The target was a DUF4176 domain-containing protein from Lactobacillales.

Target sequence: MSKILPIGSIVYLNKGNQKLMILNRGVTIHQNKQDVLFDYSAAIYPMGLNPDQLFYFNHEDVDRIVFKGYSDEEEDRFVELYLQWLEENKEKVVKGRTK

Starting nanobody, numbered sequentially along the chain: QVQLVESGGGLVQAGDSLRLSCAASGRTSSLAAMAWFRQAPGKEREFVAAISLIGGSTYYADSVRGRFTISKDNAKNTVNLRMNSLKSEDTAIYYCAASPFNLVPSAELLRSSAYWGQGTQVTVSS

Structure prediction before any mutation:
Amino acid sequence: MSKILPIGSIVYLNKGNQKLMILNRGVTIHQNKQDVLFDYSAAIYPMGLNPDQLFYFNHEDVDRIVFKGYSDEEEDRFVELYLQWLEENKEKVVKGRTK
Amino acid sequence: QVQLVESGGGLVQAGDSLRLSCAASGRTSSLAAMAWFRQAPGKEREFVAAISLIGGSTYYADSVRGRFTISKDNAKNTVNLRMNSLKSEDTAIYYCAASPFNLVPSAELLRSSAYWGQGTQVTVSS
């Protein structure tokens, strides 16, 4: 199983050339009358949060991890709950796709 | 590890207003969304309203849009539901729900990921 990265992690995406900083995990957005799930939302590093320029992607879209964010037992618990919830609901969850 | 306590239910007349509150305690820093669901006798528990604790976006069931307002008080870890223009159809047990994931547009996914409160009864007399 692929791990889910902590908030604050800095990554490049497949074929992307911008550093992105992960802000959220387990985010839905509404597209074409359908709710889709992404593992991550992120902002451009180092500019930070711009609500009009958020990036949504899944763990499999990550090419390179530049920096892995802070992680403690609260992060471990979050990841455990998220992965368990995804597995239990895999028939209902429609994962989004990034370009 | 999250405890949710609802308050503010009661008996009111059609056309009246009520304000429900849900106080979260325990590991509340891990919560990303909170919501209200309701269940009338003999019916399924149905979605009412949700709010993202990250950014404050809201989503409402069609049956309550324009009459109900969900809001948050981050200082108190409290989410409120202001219910105006109450109808007899609003009679139900109202449940607070909280999720560690920011799933606000998706009521079904919120339902599946939520911690639940015990519920508070709202009864609207005609």

Every structure and binding outcome here came from computation, and nothing was measured.

## Variant 1: S113A

We begin in the binder's CDR3, where S113A removed a serine hydroxyl. The starting design could not be placed reliably on the target, so we cannot say what S113 touched. With S113A introduced, the predicted affinity held roughly steady. The placement remained uncertain, and the starting design stayed as the parent sequence, the one on which the next mutation was made.

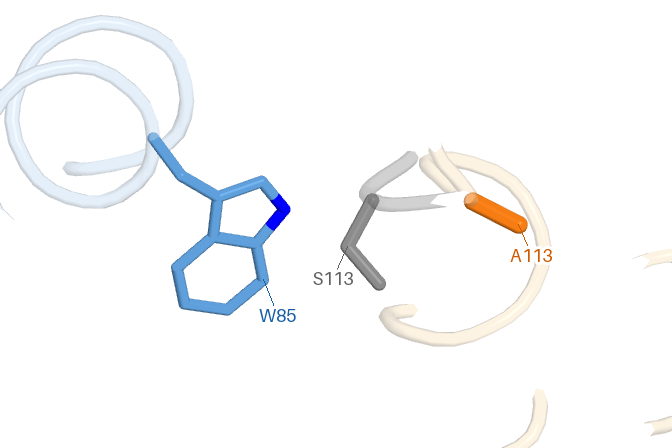
S113A near target W85, with the old side chain in gray, the new one in orange and target residues in blue. Throughout, dashed lines are the polar contacts of just the one model drawn; the text follows the consensus of the predictions, so the two can differ.

## Variant 2: L109V

Also in CDR3, L109V exchanged a leucine with unknown partners for a shorter, β-branched side chain. With this mutation, the binder likely ranked below the parent sequence. Neither had a trustworthy binding mode to explain the difference, and the leucine stayed.

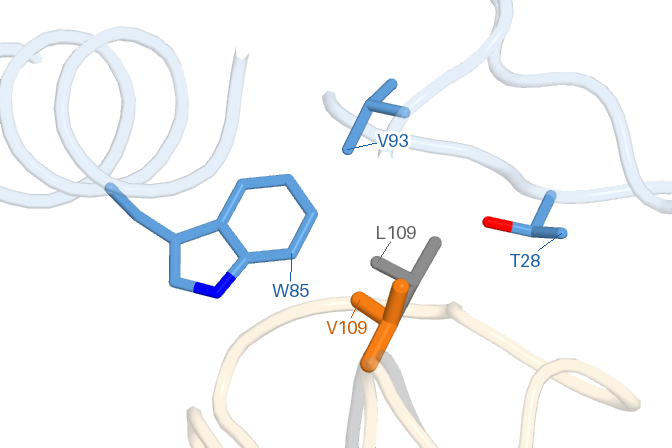
L109V with target T28, W85 and V93.

## Variant 3: Y115K

At the end of CDR3, Y115K replaced an aromatic ring, again without established contacts, with a flexible, positively charged chain. Predicted affinity, with the parent sequence as reference, was about maintained. The complex was still unresolved, and the mutation was set aside.

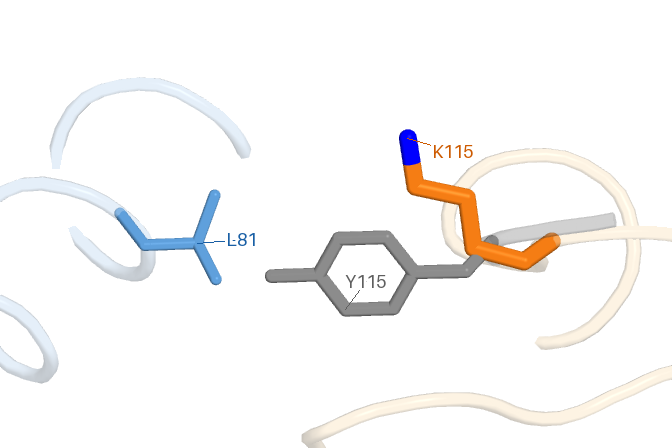
Y115K with target L81.

## Variant 4: F101Y

F101Y added a hydroxyl to a CDR3 phenylalanine whose surroundings were not yet defined. The predicted change in binding was a decrease. There was no dependable geometry from which to read a cause, and F101 remained.

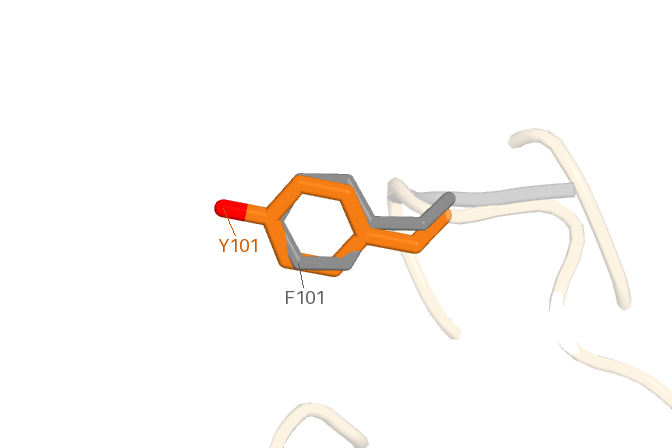
F101Y, with the old binder laid onto the new pose and no target residue close enough to draw.

## Variant 5: S106D

S106D put a negative charge in CDR3, in place of a serine with no assignable partner. With S106D introduced, the modelled affinity fell. The variant's position on the target was too uncertain to tell us why, and it was dropped.

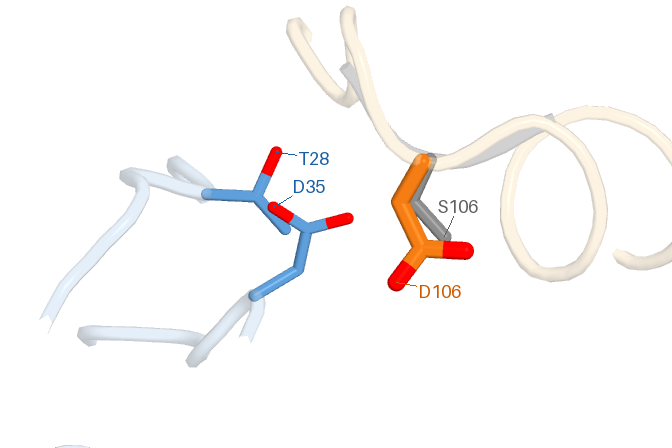
S106D with target T28 and D35.

## Variant 6: I54Q

Now to CDR2, where I54Q swapped a hydrophobic side chain, its contacts unknown, for a polar amide. With I54Q, the binder was predicted to rank alongside the parent sequence. No clear binding mode emerged, and the parent sequence was unchanged.

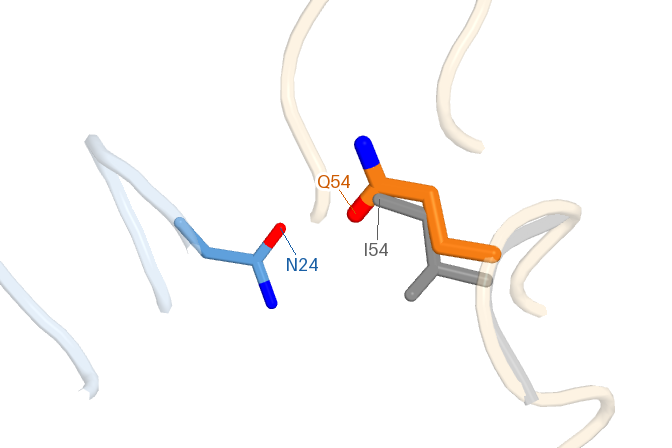
I54Q with target N24.

## Variant 7: I54Y and L109A

Here I54Y brought an aromatic ring into CDR2, while L109A cut a CDR3 leucine back to a methyl group. Neither original residue had known partners. Computed affinity decreased relative to the parent sequence. With two mutations and no reliable complex, we cannot assign the loss to either, and neither was kept.

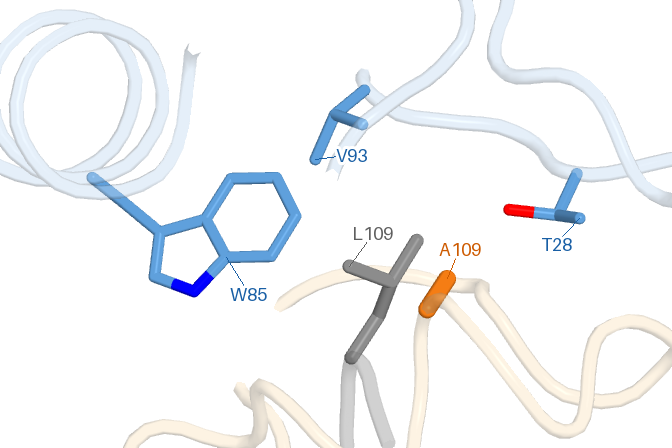
L109A with target T28, W85 and V93.

## Variant 8: P105T

P105T replaced a CDR3 proline, whose contacts were likewise undetermined, with threonine. The predicted change in binding was a large increase, and the binder now had a confident placement on the target.

Binder T105 hydrogen-bonded to target T28 and D35, made a further hydrogen bond to T28 involving backbone, and packed against T28, I29 and D35. Think about what proline lacks: it has neither a backbone NH nor a hydroxyl, and its ring restricts the chain. Threonine supplies both groups, which plausibly let the loop settle against this target strand. The variant became the parent sequence.

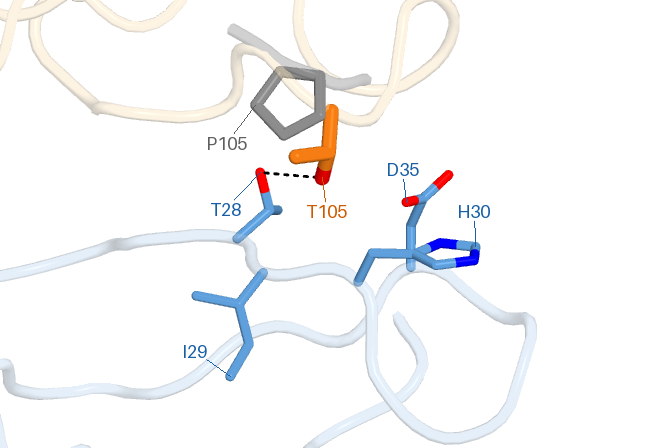
P105T with target T28, I29, H30 and D35.

## Variant 9: I54N and F101Y

I54N changed a CDR2 residue that rested against target N24. F101Y changed the CDR3 ring that sat among the target's helical residues F78, L81, Y82 and W85. With both introduced, the predicted affinity fell sharply, and the defined binding mode was lost.

A hydroxyl may be costly in such a hydrophobic patch, and F101Y alone had already lowered the prediction for the starting design. Still, I54N could have contributed too. Both were discarded.

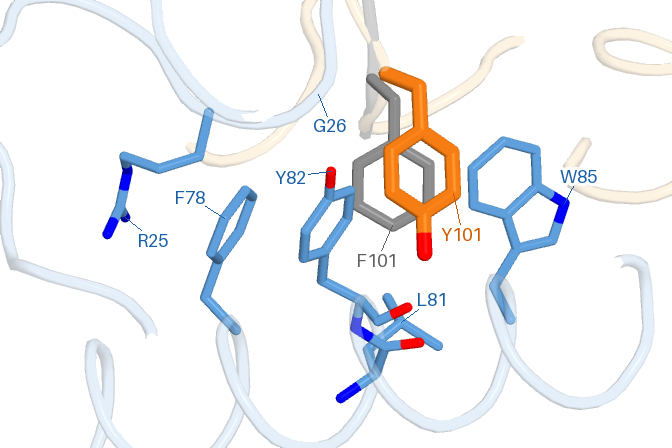
F101Y with target R25, G26, F78, L81, Y82 and W85, the variant laid onto the earlier design's pose.

## Variant 10: F101L

F101L on its own put an aliphatic side chain where the ring met target F78, L81, Y82 and W85. With this mutation, the binder likely ranked far below the parent sequence, and it could no longer be placed with confidence.

Leucine is hydrophobic too, so hydrophobicity alone was apparently insufficient. Taken with the tyrosine results, this suggests a site suited to a flat, wholly nonpolar ring. F101 stayed.

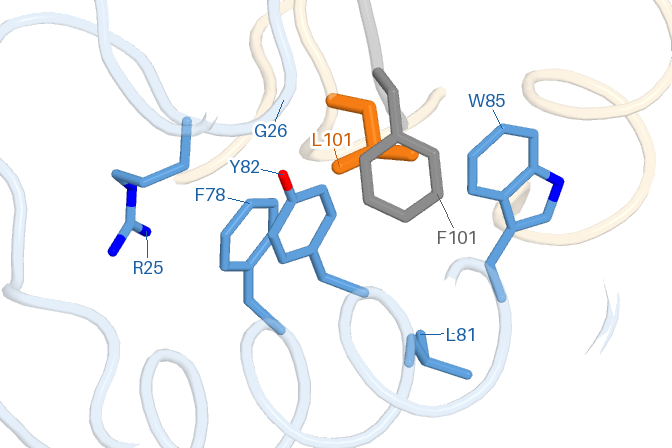
F101L with target R25, G26, F78, L81, Y82 and W85.

## Variant 11: S113M

S113M lengthened the small CDR3 residue that lay against target W85. Predicted affinity, compared with the parent sequence, decreased steeply, and the binding mode became uncertain. Methionine often packs well on tryptophan, but here there may simply have been no room. Serine was retained.

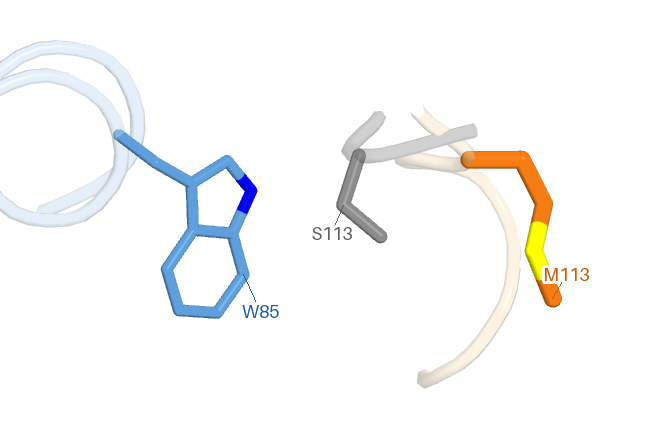
S113M with target W85, the variant laid onto the earlier design's pose.

## Variant 12: S113N

S113N placed a polar amide at that same contact with target W85. The computed change in binding was a large decrease, again leaving no reliable complex.

So a larger side chain fared poorly whether polar or nonpolar, which points to size as the likely limit. Alanine's neutral result fits that reading, although it came from a design with no settled placement. The parent sequence kept S113.

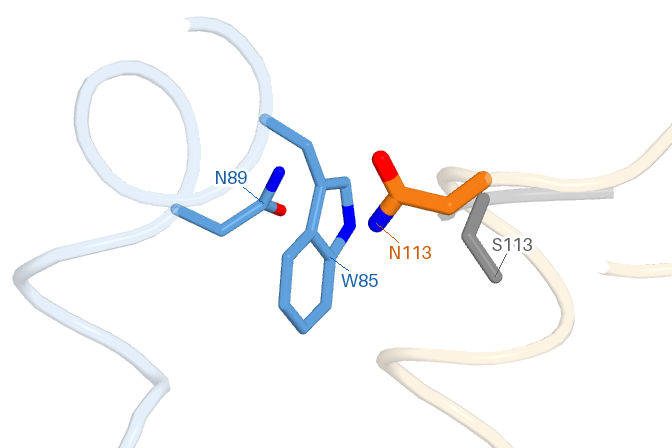
S113N with target W85 and N89, the variant laid onto the earlier design's pose.

## Variant 13: N102R and L109Q

Both N102R and L109Q lay in CDR3. Binder N102 formed backbone-to-backbone hydrogen bonds with target G26 and T28 and packed against V27, while binder L109 leaned on target W85 and V93. With the pair introduced, the predicted affinity fell a long way, and the placement became unreliable.

A bulky arginine might have disturbed the backbone pairing, or glutamine might have weakened a hydrophobic contact. This variant cannot separate those possibilities, and neither mutation went forward.

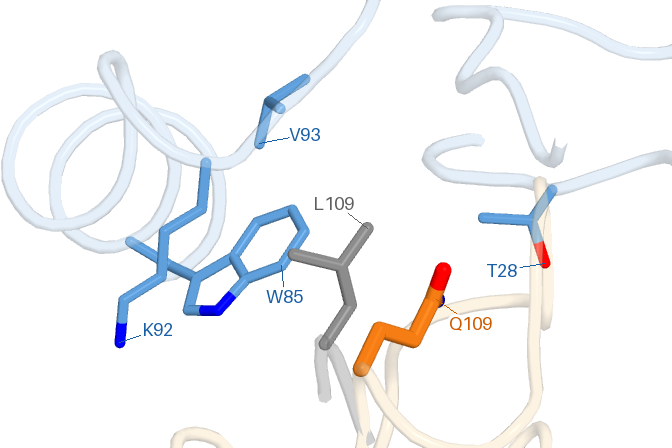
L109Q with target T28, W85, K92 and V93, the variant laid onto the earlier design's pose.

## Variant 14: G55L

Back in CDR2, G55L added a side chain to a glycine that had no consistent contact with the target. With G55L, the binder was predicted to rank above the parent sequence.

Binder L55 now packed against L54 in a target loop. The likely benefit was an extra hydrophobic contact, leucine against leucine, where glycine had nothing to offer. This became the parent sequence, carrying P105T and G55L.

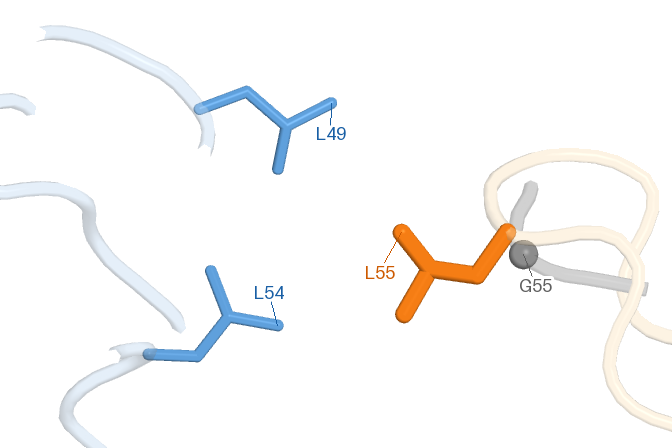
G55L with target L49 and L54.

## Variant 15: N102D

N102D turned an amide into a similarly sized carboxylate, at the CDR3 position that paired with the backbone of target G26 and T28 and touched V27. Modelled affinity increased relative to the parent sequence.

Binder D102 made the same contacts, so they do not explain the gain. Its shape presumably preserved the pairing, and its charge may have helped, but no salt bridge appeared. N102D joined the parent sequence.

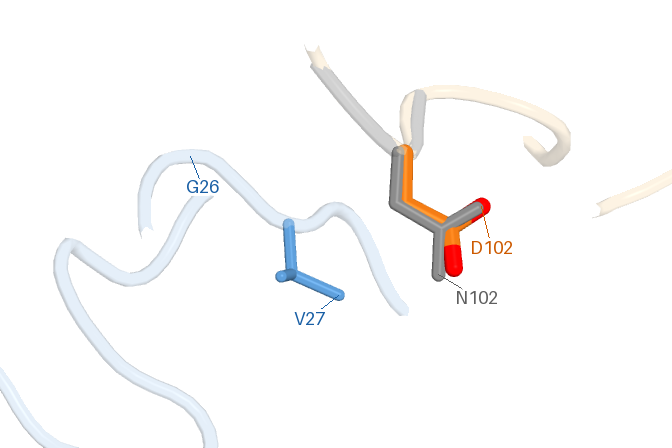
N102D with target G26 and V27.

## Variant 16: I54L and R111E

I54L reshaped the CDR2 side chain resting on target N24, and R111E reversed the charge of a CDR3 residue with no persistent target contact. The predicted change in binding was an increase.

The binder's L54 still packed against N24, and its E111 still had no regular partner. Elsewhere, binder L109 gained a contact with target K92. A small shift in CDR3 or more favorable overall charge could be responsible, but we cannot credit either mutation separately. Both were carried forward.

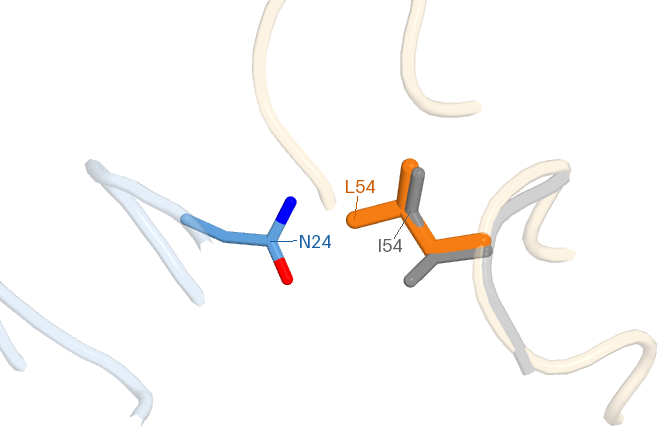
I54L with target N24.

## Variant 17: L53W

L53W placed a large indole at a CDR2 position that did not consistently reach the target. With L53W introduced, the predicted affinity stayed about level.

Binder W53 found no lasting partner either, while the neighboring binder L54 traded target N24 for target L23. The added bulk apparently bought no useful interface, and the parent sequence stood.

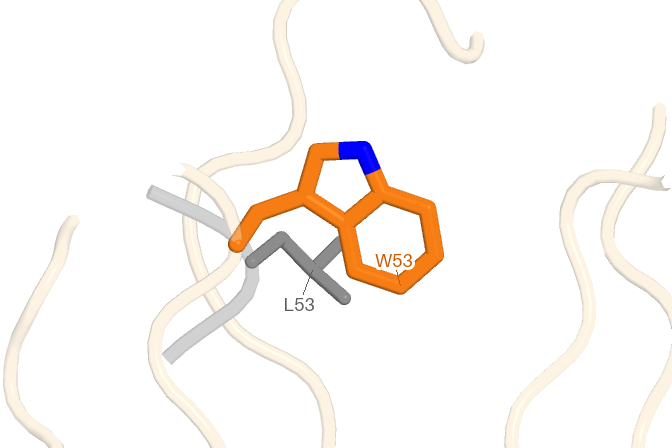
L53W, with no target residue close enough to draw.

## Variant 18: S112F

S112F put an aromatic ring in place of the CDR3 serine that hydrogen-bonded to target W85 and N89. With S112F, the binder likely ranked below the parent sequence.

Binder F112 had a backbone hydrogen bond to W85 and packed against target K92, but the bond to N89 was gone. The new packing probably failed to repay the loss of the hydroxyl, and S112 stayed.

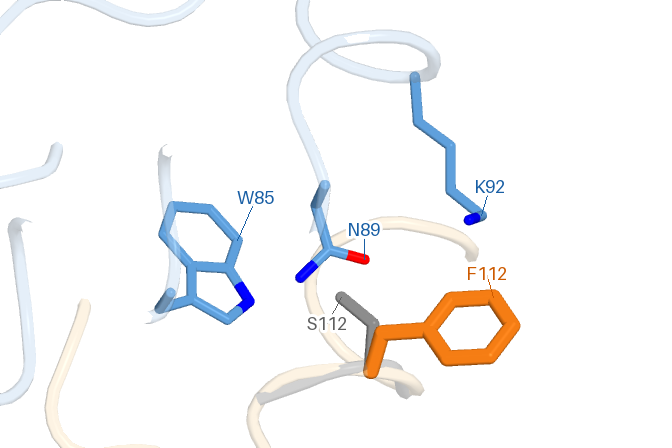
S112F with target W85, N89 and K92.

## What this target wants from a binder

The best design was variant 16, carrying I54L, G55L, N102D, P105T and R111E. It had a confidently modelled interface and was predicted to bind far better than the starting nanobody.

Final sequence: QVQLVESGGGLVQAGDSLRLSCAASGRTSSLAAMAWFRQAPGKEREFVAAISLLLGSTYYADSVRGRFTISKDNAKNTVNLRMNSLKSEDTAIYYCAASPFDLVTSAELLESSAYWGQGTQVTVSS

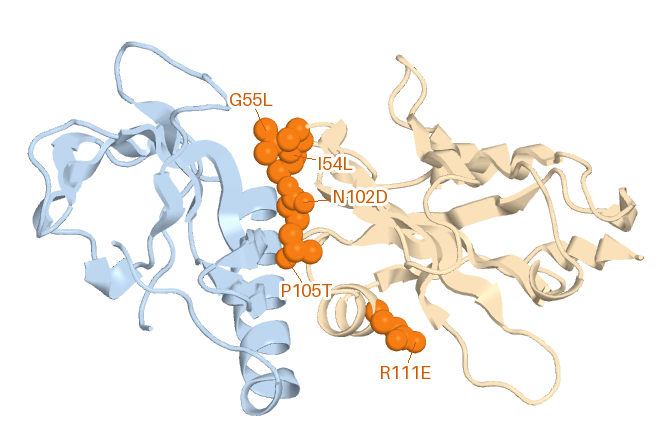
The final complex, with the target in pale blue, the binder in pale orange and side chains that differ from the start as orange spheres.

What should we take away? The predictions favor a CDR3 that engages both a target strand and the helical surface beside it. Along the strand, binder D102, L103 and T105 made backbone-mediated hydrogen bonds to target T28, and D102 also paired with G26. Aspartate was preferred to asparagine at binder position 102. At 105, the predictions strongly favor threonine over proline, with hydrogen bonds to target T28 and D35.

On the helical side, they favor phenylalanine at binder position 101, against target F78, L81, Y82 and W85, and leucine at 109, against target W85, K92 and V93. Close to target W85, they favor small residues: serine at binder position 112, also bonding to target N89, and serine at 113.

Around this core, they favor a hydrophobic leucine at binder position 55 to meet target L54. Binder L54 and E111 were supported only as a pair, and the salt bridge from CDR1 residue R27 to target E74 was never probed by mutation.

Finally, the predictions argue against leucine or tyrosine at binder position 101 and against enlarging 112 or 113. More tentatively, since the evidence came from uncertain complexes, they discourage shortening binder L109 or putting aspartate at 106, which in the final model lay against the target's own D35.